# Fitting a minibinder to a PocR ligand-binding domain

The surface covered by this binder belongs to a PocR ligand-binding domain-containing protein from Megasphaera sp. Helices, strands and loops all contribute to it, setting hydrophobic side chains among polar and charged ones. The binder is a helical protein of 63 residues. All structures and binding effects described here come from prediction, not from experiment.

Target sequence, possibly one domain of the protein: MPMTITLSKEDRVKKMVRSIMQDYTNATSIACIFADIQGKERSSKYNFTKFCHFMRSIPEFRSKCYQCDLCGGLETFKNRSCCPYRCHAGLVDFSIPVVCENQLHGFIVSGQMISDDMRIPNLQAQTPW

Starting binder: MTKEELYKEFKEDYKNGNAKKYKFSEKLSPNTAAIILEDYYDYSVENGDKKEFLKYLKKLIKQ

Predicted starting complex, target first:
């Protein structure tokens, strides 16, 4: 029986996403991570701030980060537009929904930026930290 | 270490010009950073993941 070695759809998506995040992070130094459809971390943390690195070690804070990543990702997916938003800690994030063959696989979540631009909305239905 | 202590460290780094570790910075607004990521994602999906990102990025930033 011949053995065929191919990447699964999920592995192809992960490879593409990793390449995009590496390129983007190397060029901009802006933090990046891939979140699954539940908002949970599915990649390494790319250029995370000290604040987010430490605070994600705290389960309650991390859980709110996951909720923000999911909510922000789904809002972006719904609106078909990548607009920045404020997470529960007041940092500015933005998301790209990762869609392959009409299936949503998760979100590239980036940002952790500081901005006093009042036009950047807070995520709805989020309890501030 | 508390959340407040971390916020102090972060703000101090920003105040002292050490924020580059945290953010690419003042050269990119959040809106511009989001557009670049979205455009690069779309470009990569259309052309595969082996592209000259720096060339693409320089074109966008020159705008």
């Amino acid at each position: 029986m011949p053995m065929t070695i191919t990447l699964s759809k999920e592995d192809r998506v992960k490879k593409m996403v990793r390449s995009i995040m590496q390129d983007y992070t190397n060029a901009t130094s802006i933090a990046c991570i891939f979140a699954d459809i539940q908002g949970k971390e599915r990649s390494s943390k790319y250029n995370f701030t000290k604040f987010c690195h430490f605070m994600r070690s705290i389960p309650e804070f991390r859980s709110k980060c996951y909720q923000c990543d999911l909510c922000g990702g789904l809002e972006t997916f719904k609106n078909r537009s990548c607009c920045p938003y404020r997470c529960h800690a007041g940092l500015v994030d933005f998301s790209i929904p990762v869609v392959c063959e009409n299936q949503l696989h998760g979100f590239i979540v980036s940002g952790q930026m500081i901005s006093d631009d009042m036009r950047i909305p807070n995520l709805q239905a989020q309890t501030p930290w | 270490m508390t959340k407040e202590e971390l916020y102090k460290e972060f703000k101090e780094d920003y105040k002292n010009g050490n924020a580059k570790k945290y953010k690419f910075s003042e050269k990119l607004s959040p809106n511009t950073a989001a557009i670049i990521l979205e455009d690069y994602y779309d470009y990569s999906v259309e052309n595969g993941d082996k592209k000259e990102f720096l060339k693409y990025l320089k074109k966008l930033i020159k705008q």

At the outset, the binder's third helix lies against target Ile20, Tyr24, Phe94 and Ile96, among others. Each variant is made from, and compared with, the best design so far, called the reference. Edited positions always belong to the binder.

## Variant 1

Changing lysine 21 to glutamine, proline 30 to asparagine and leucine 54 to tyrosine gives a variant predicted to bind much more weakly. No reliable pose emerges. In the reference, binder Lys21 only grazes the target and Leu54 has no lasting contact, whereas Pro30 rests against target Pro84, Val92, Met113, Ser115 and Ile120. Replacing its rigid, nonpolar ring with an amide is a plausible cause, although the other edits could disturb the fold.

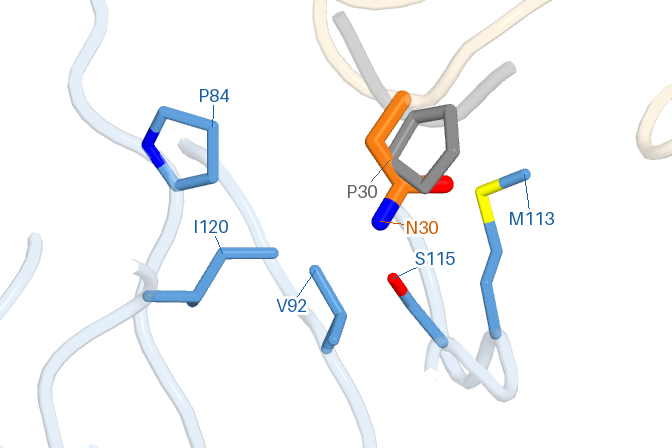
Proline 30 to asparagine, with the old side chain gray, the new one orange, and target residues including Pro84, Val92 and Met113 blue. In every panel, a dashed line is a polar contact in that particular model; the text counts only contacts that most of the models share.

## Variant 2

With leucine 37 to tryptophan and tyrosine 41 to glutamate, the design is far inferior by the score. Its placement is uncertain. Binder Leu37 originally fits among target Tyr24, Phe94, Ile96 and Ile108, while Tyr41 covers target Ile20, Ile96, Val98 and Ile108. Tryptophan may be too bulky here, and glutamate would bring a charge onto a hydrophobic patch.

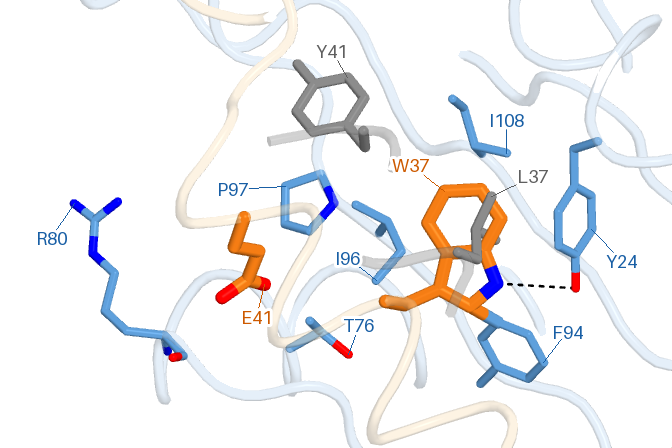
Leucine 37 to tryptophan and tyrosine 41 to glutamate, with target Tyr24, Phe94, Ile96 and Ile108.

## Variant 3

The edits phenylalanine 24 to tyrosine and leucine 28 to tyrosine are predicted to be damaging together. Binder Tyr24 reaches target Thr49 and Ile114, and Tyr28 keeps the leucine's partners, target Thr28 and Ile30. The first helix gains packing on target Phe54 and Met55, though binder Tyr41 loses target Ile108. These mostly added contacts do not explain the decline.

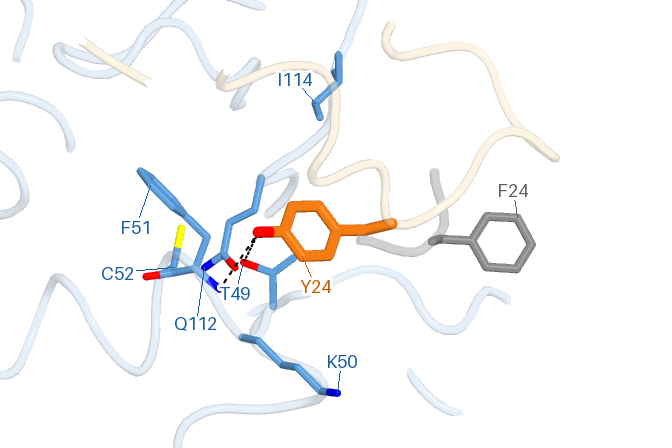
Phenylalanine 24 to tyrosine near target Thr49 and Ile114, with the old binder laid onto the new pose.

## Variant 4

Editing tyrosine 22 to serine and phenylalanine 24 to glutamine yields what is expected to be a weaker binder. The two rings only brush the target, at Thr49, Lys50 and Ala27, and their polar replacements make no lasting contact. A new hydrogen bond from binder Glu38 to the backbone of target Cys82 does not appear to compensate.

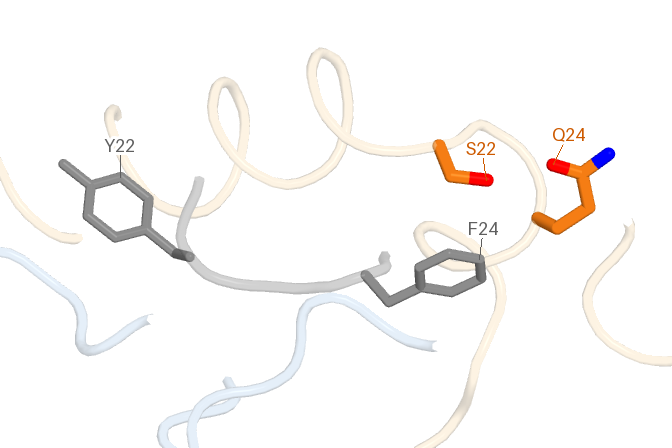
Tyrosine 22 to serine and phenylalanine 24 to glutamine, with the old binder laid onto the new pose and no target residue near enough to draw.

## Variant 5

A design carrying glutamate 9 to aspartate, phenylalanine 24 to tyrosine and asparagine 31 to isoleucine is less likely to bind, by the model. It has no dependable pose. Of the original residues, only binder Asn31 sits firmly on the target, at Pro84. Isoleucine's branched side chain may fit poorly there, but Tyr24 also appears in the weaker variant 3, so the cause remains open.

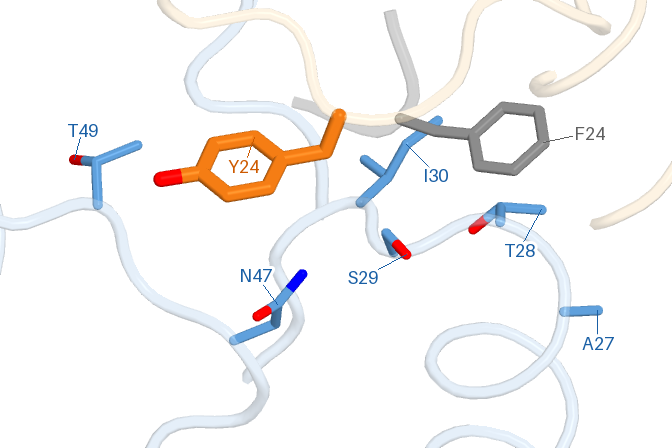
Phenylalanine 24 to tyrosine near target Ala27, Ile30 and Thr49, with the variant laid onto the earlier pose.

## Variant 6

Combining leucine 37 to tyrosine, tyrosine 41 to histidine and phenylalanine 53 to tryptophan is predicted to be severely damaging. The complex cannot be placed with confidence. Binder Phe53 has no stable contact to lose, so suspicion falls on positions 37 and 41, where polar groups would meet the hydrophobic surface around target Ile96.

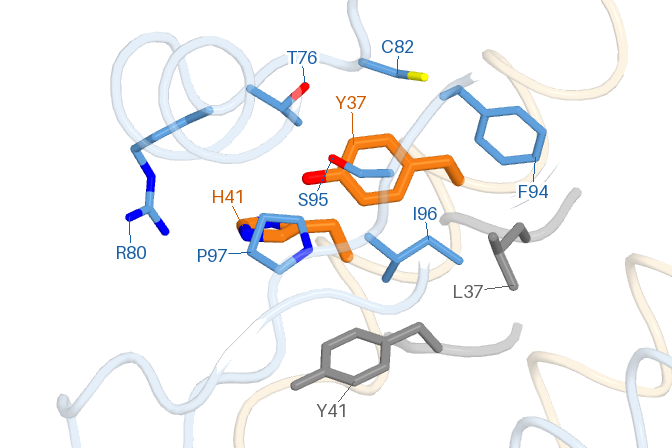
Leucine 37 to tyrosine and tyrosine 41 to histidine, with target Phe94, Ile96 and Pro97.

## Variant 7

After alanine 34 to methionine, phenylalanine 53 to tyrosine and leucine 57 to isoleucine, the binder is predicted to bind more weakly. Its pose is unresolved. Of the three original residues, only Ala34 steadily touches the target, at Pro84 and Phe94. Its methyl group lets the helix approach closely, and a long methionine may prevent that.

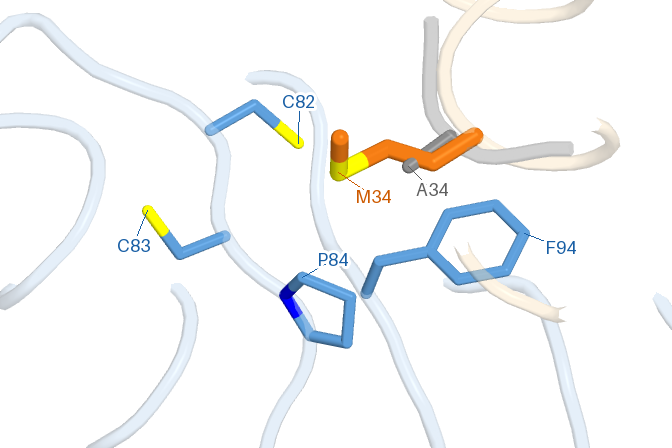
Alanine 34 to methionine, with target Cys82, Pro84 and Phe94.

## Variant 8

The pair serine 29 to leucine and glutamate 38 to valine is inferior by the score. Leucine, like serine, merely skims target Met113. Valine keeps the glutamate's contact with target Cys82 but loses Ile96, suggesting that added hydrophobicity helps little unless it reaches a partner.

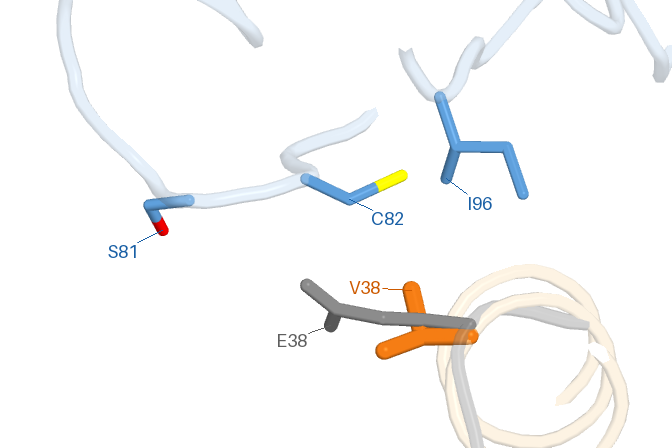
Glutamate 38 to valine, with target Ser81, Cys82 and Ile96.

## Variant 9

With alanine 33 to glutamine and glutamate 38 to aspartate, the design is much less likely to bind, by the model. No trustworthy pose is found. Binder Ala33 normally nestles against target Phe94 and Met113, while its backbone hydrogen-bonds to target Tyr24. Glutamine probably crowds this close approach, though shortening residue 38 beside target Cys82 and Ile96 may contribute.

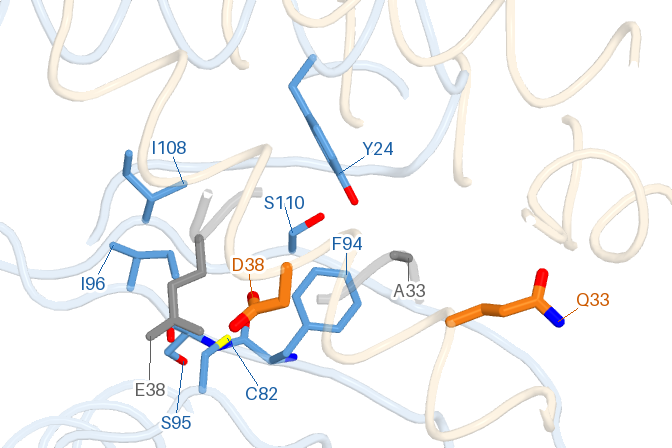
Alanine 33 to glutamine and glutamate 38 to aspartate near target Tyr24, Phe94 and Ile96, with the variant laid onto the earlier pose.

## Variant 10

Leucine 6 to proline, glutamate 38 to aspartate and tyrosine 41 to asparagine produce what is expected to be a weaker binder. Proline, a helix breaker, gives up the contact with target Met55. Binder Asp38 keeps both of the glutamate's partners, which strengthens the case against Gln33 in variant 9. Binder Asn41 retains target Ile96 and hydrogen-bonds to the backbone of Pro97, but loses Ile20, Val98, Ile108 and the backbone bond to Val99. It seems too small and polar to replace the ring.

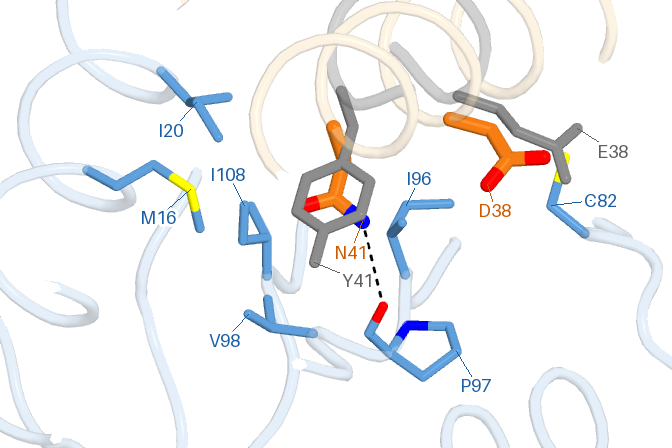
Tyrosine 41 to asparagine and glutamate 38 to aspartate, with target Ile20, Cys82, Ile96 and Val98.

## Variant 11

The combination of leucine 28 to threonine, leucine 37 to asparagine and phenylalanine 53 to tyrosine is far inferior by the score. The pose is again uncertain. Both leucines cover nonpolar target surface, Leu28 at Thr28 and Ile30, and Leu37 around Phe94. Asparagine approaches leucine in size, so position 37 probably needs hydrophobicity as well as fit, although no variant changes it alone.

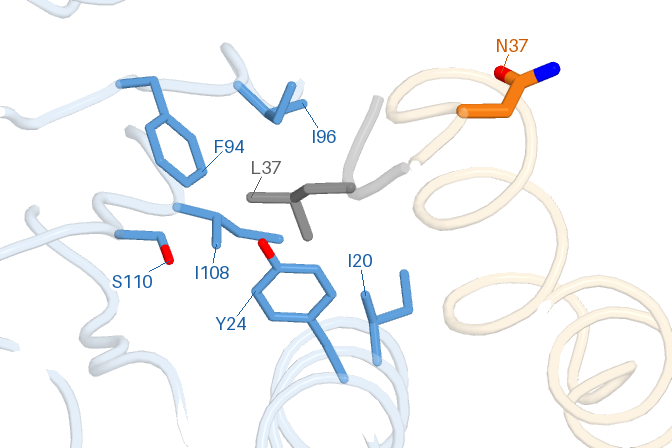
Leucine 37 to asparagine among target Tyr24, Phe94, Ile96 and Ile108, with the variant laid onto the earlier pose.

## Variant 12

With asparagine 31 to serine and phenylalanine 53 to arginine, the design is predicted to bind much more tightly. Where phenylalanine makes no lasting contact, binder Arg53 hydrogen-bonds to target Ser19 and forms a salt bridge with target Asp23. Its long, positive side chain suits this polar edge, and binder Leu57 now meets Asp23 too. Binder Ser31 draws back from target Pro84, and contacts with target Ile108 and Ile120 are trimmed. The arginine offers the clearer explanation, but the serine may share the credit. Both edits enter the reference.

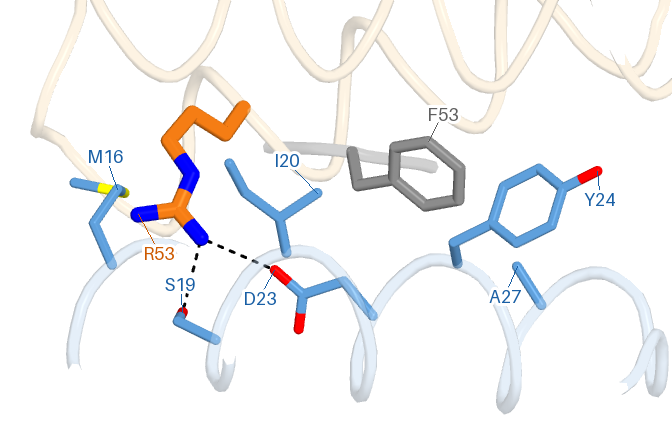
Phenylalanine 53 to arginine, with target Ser19, Ile20 and Asp23.

## Variant 13

Adding lysine 23 to glycine, phenylalanine 24 to threonine and tyrosine 41 to phenylalanine is predicted to be advantageous. The pose shifts. Binder Thr24 forms backbone-to-backbone hydrogen bonds with target Gln112 and Ile114, where the phenylalanine only grazed Ser29 and Ile30. Flexible Gly23 lightly touches the same target loop and may permit this approach.

Binder Phe41 keeps the tyrosine's hydrophobic partners and adds target Met16, while binder Phe10 gains target Lys50, Phe51 and Met55. Binder Tyr7 loses target Trp129, and Ala33 loses Met113. The three edits cannot be credited separately, and all are carried into the reference.

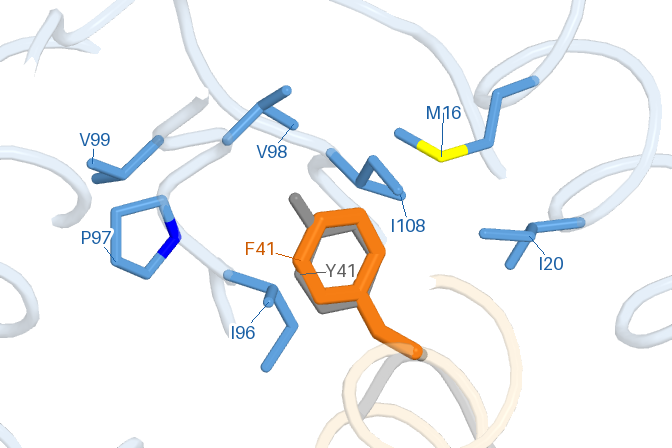
Tyrosine 41 to phenylalanine, with target Met16, Ile20, Ile96, Val98 and Ile108.

## Variant 14

Changing tyrosine 7 to arginine and lysine 21 to serine makes the design less likely to bind, by the model. Binder Tyr7 lies against target Phe54, which arginine scarcely reaches, and Ser21 loses a marginal contact with target Ile114. The lost aromatic packing may outweigh the relief of a like-charge approach between binder Lys20 and target Arg86.

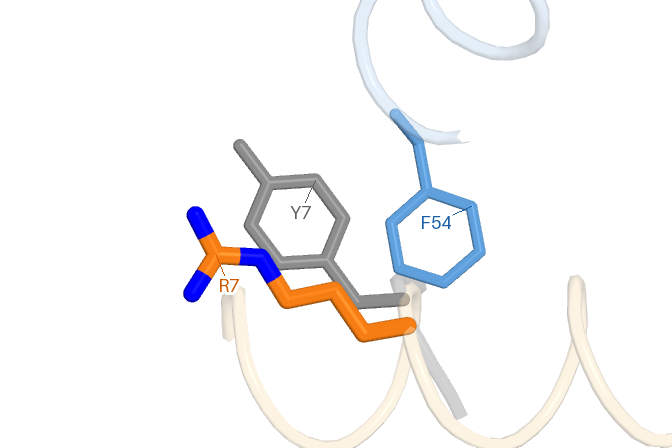
Tyrosine 7 to arginine, beside target Phe54.

## Variant 15

A variant with tyrosine 7 to arginine, tyrosine 22 to valine and glycine 23 to lysine is predicted to bind more weakly. Binder Arg7 moves to target Trp129, Val22 loses the ring's contact with target Phe51, and Lys23 stays clear of the target loop. Binder Lys11 also leaves target Phe54 and Met55. Although binder Leu6 picks up Phe54, this aromatic patch seems less well covered.

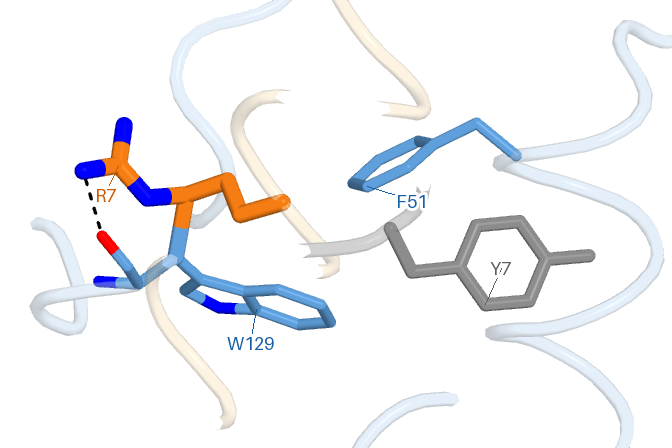
Tyrosine 7 to arginine near target Phe51 and Trp129, with the old binder laid onto the new pose.

## Variant 16

Tyrosine 7 to lysine with threonine 24 to alanine is inferior by the score. Neither new residue holds a contact, the pose shifts, and binder Phe10 leaves target Lys50, Phe54 and Met55. The hydrogen bonds to target Gln112 and Ile114 disappear. Alanine has the same backbone groups as threonine, so the threonine side chain may help position the loop, unless the edit at position 7 drives the movement.

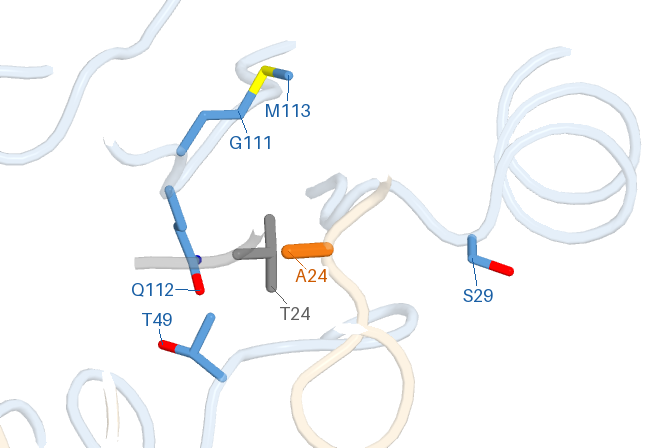
Threonine 24 to alanine, with target Gly111, Gln112 and Met113.

## Variant 17

The edits lysine 11 to leucine and proline 30 to glutamine are together predicted to be damaging. Binder Leu11 trades target Phe54, Met55 and Ile58 for Phe61 and Trp129. Binder Gln30 keeps most of the proline's partners, exchanging target Ser115 for Phe94, but lacks its rigidity. Binder Lys20 loses a salt bridge with target Asp116, and Phe10 loses target Met55, so wider rearrangement may account for the decline.

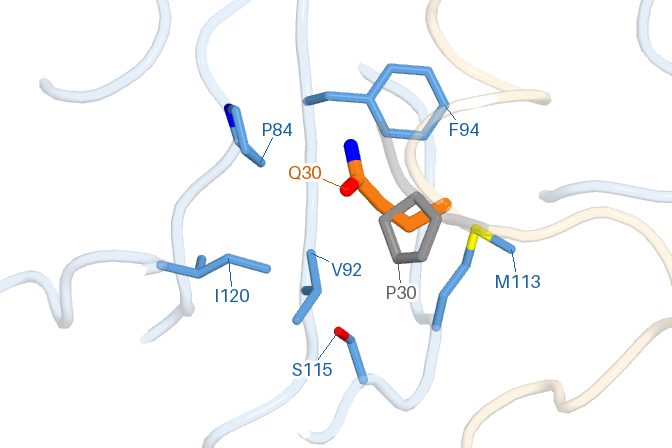
Proline 30 to glutamine, with target Pro84, Val92, Phe94 and Met113.

## Variant 18

Lysine 11 to isoleucine and leucine 28 to lysine are predicted to be tolerated, with essentially no change. Binder Ile11 keeps target Phe54, Met55 and Ile58, suggesting that the lysine contributes mainly through its hydrocarbon stem. Residue 28 is peripheral in this pose and only brushes target Met113 after the edit. The reference is retained.

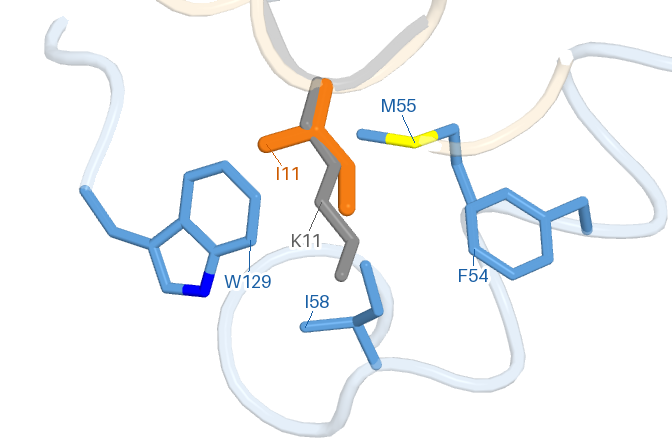
Lysine 11 to isoleucine, with target Phe54, Met55 and Ile58.

## What the target wants from a binder

The best design is variant 13, which carries Gly23, Thr24, Ser31, Phe41 and Arg53. It is predicted to bind much more tightly than the starting binder, with a confidently modelled interface.

Final binder: MTKEELYKEFKEDYKNGNAKKYGTSEKLSPSTAAIILEDYFDYSVENGDKKERLKYLKKLIKQ

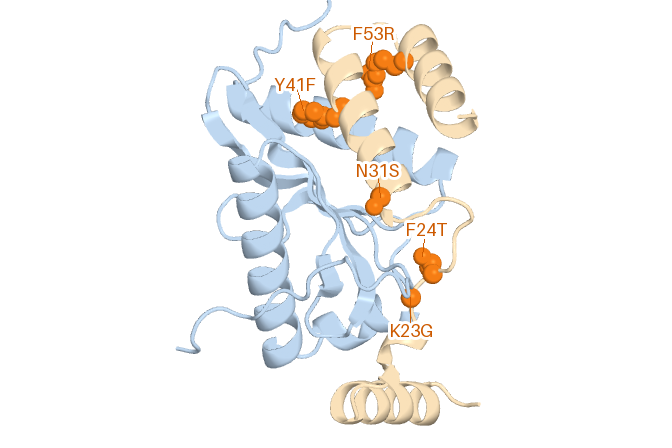
The final complex, with the target pale blue, the binder pale orange and side chains that differ from the start as orange spheres.

The predictions favor a closely fitted third helix, with proline at binder position 30, alanines at 33 and 34 against target Phe94, leucine at 37 and a hydrophobic ring at 41. Alongside these, binder Tyr40 hydrogen-bonds to target Asp23. That acidic residue appears to suit positive partners, forming salt bridges with binder Arg53 and Lys50.

On the patch around target Phe51, Phe54 and Met55, the predictions favor aromatic residues at binder positions 7, 10, 14 and 22, with lysine or isoleucine at 11. They also favor glycine and threonine at 23 and 24, where the binder pairs with the backbone of the target loop.

Because every variant combines edits, the cautions are inferences. The predictions argue against enlarging the two alanines, replacing Pro30 with an amide, putting a bulky or polar residue at 37, making 41 small or charged, and exchanging Tyr7 for a basic side chain.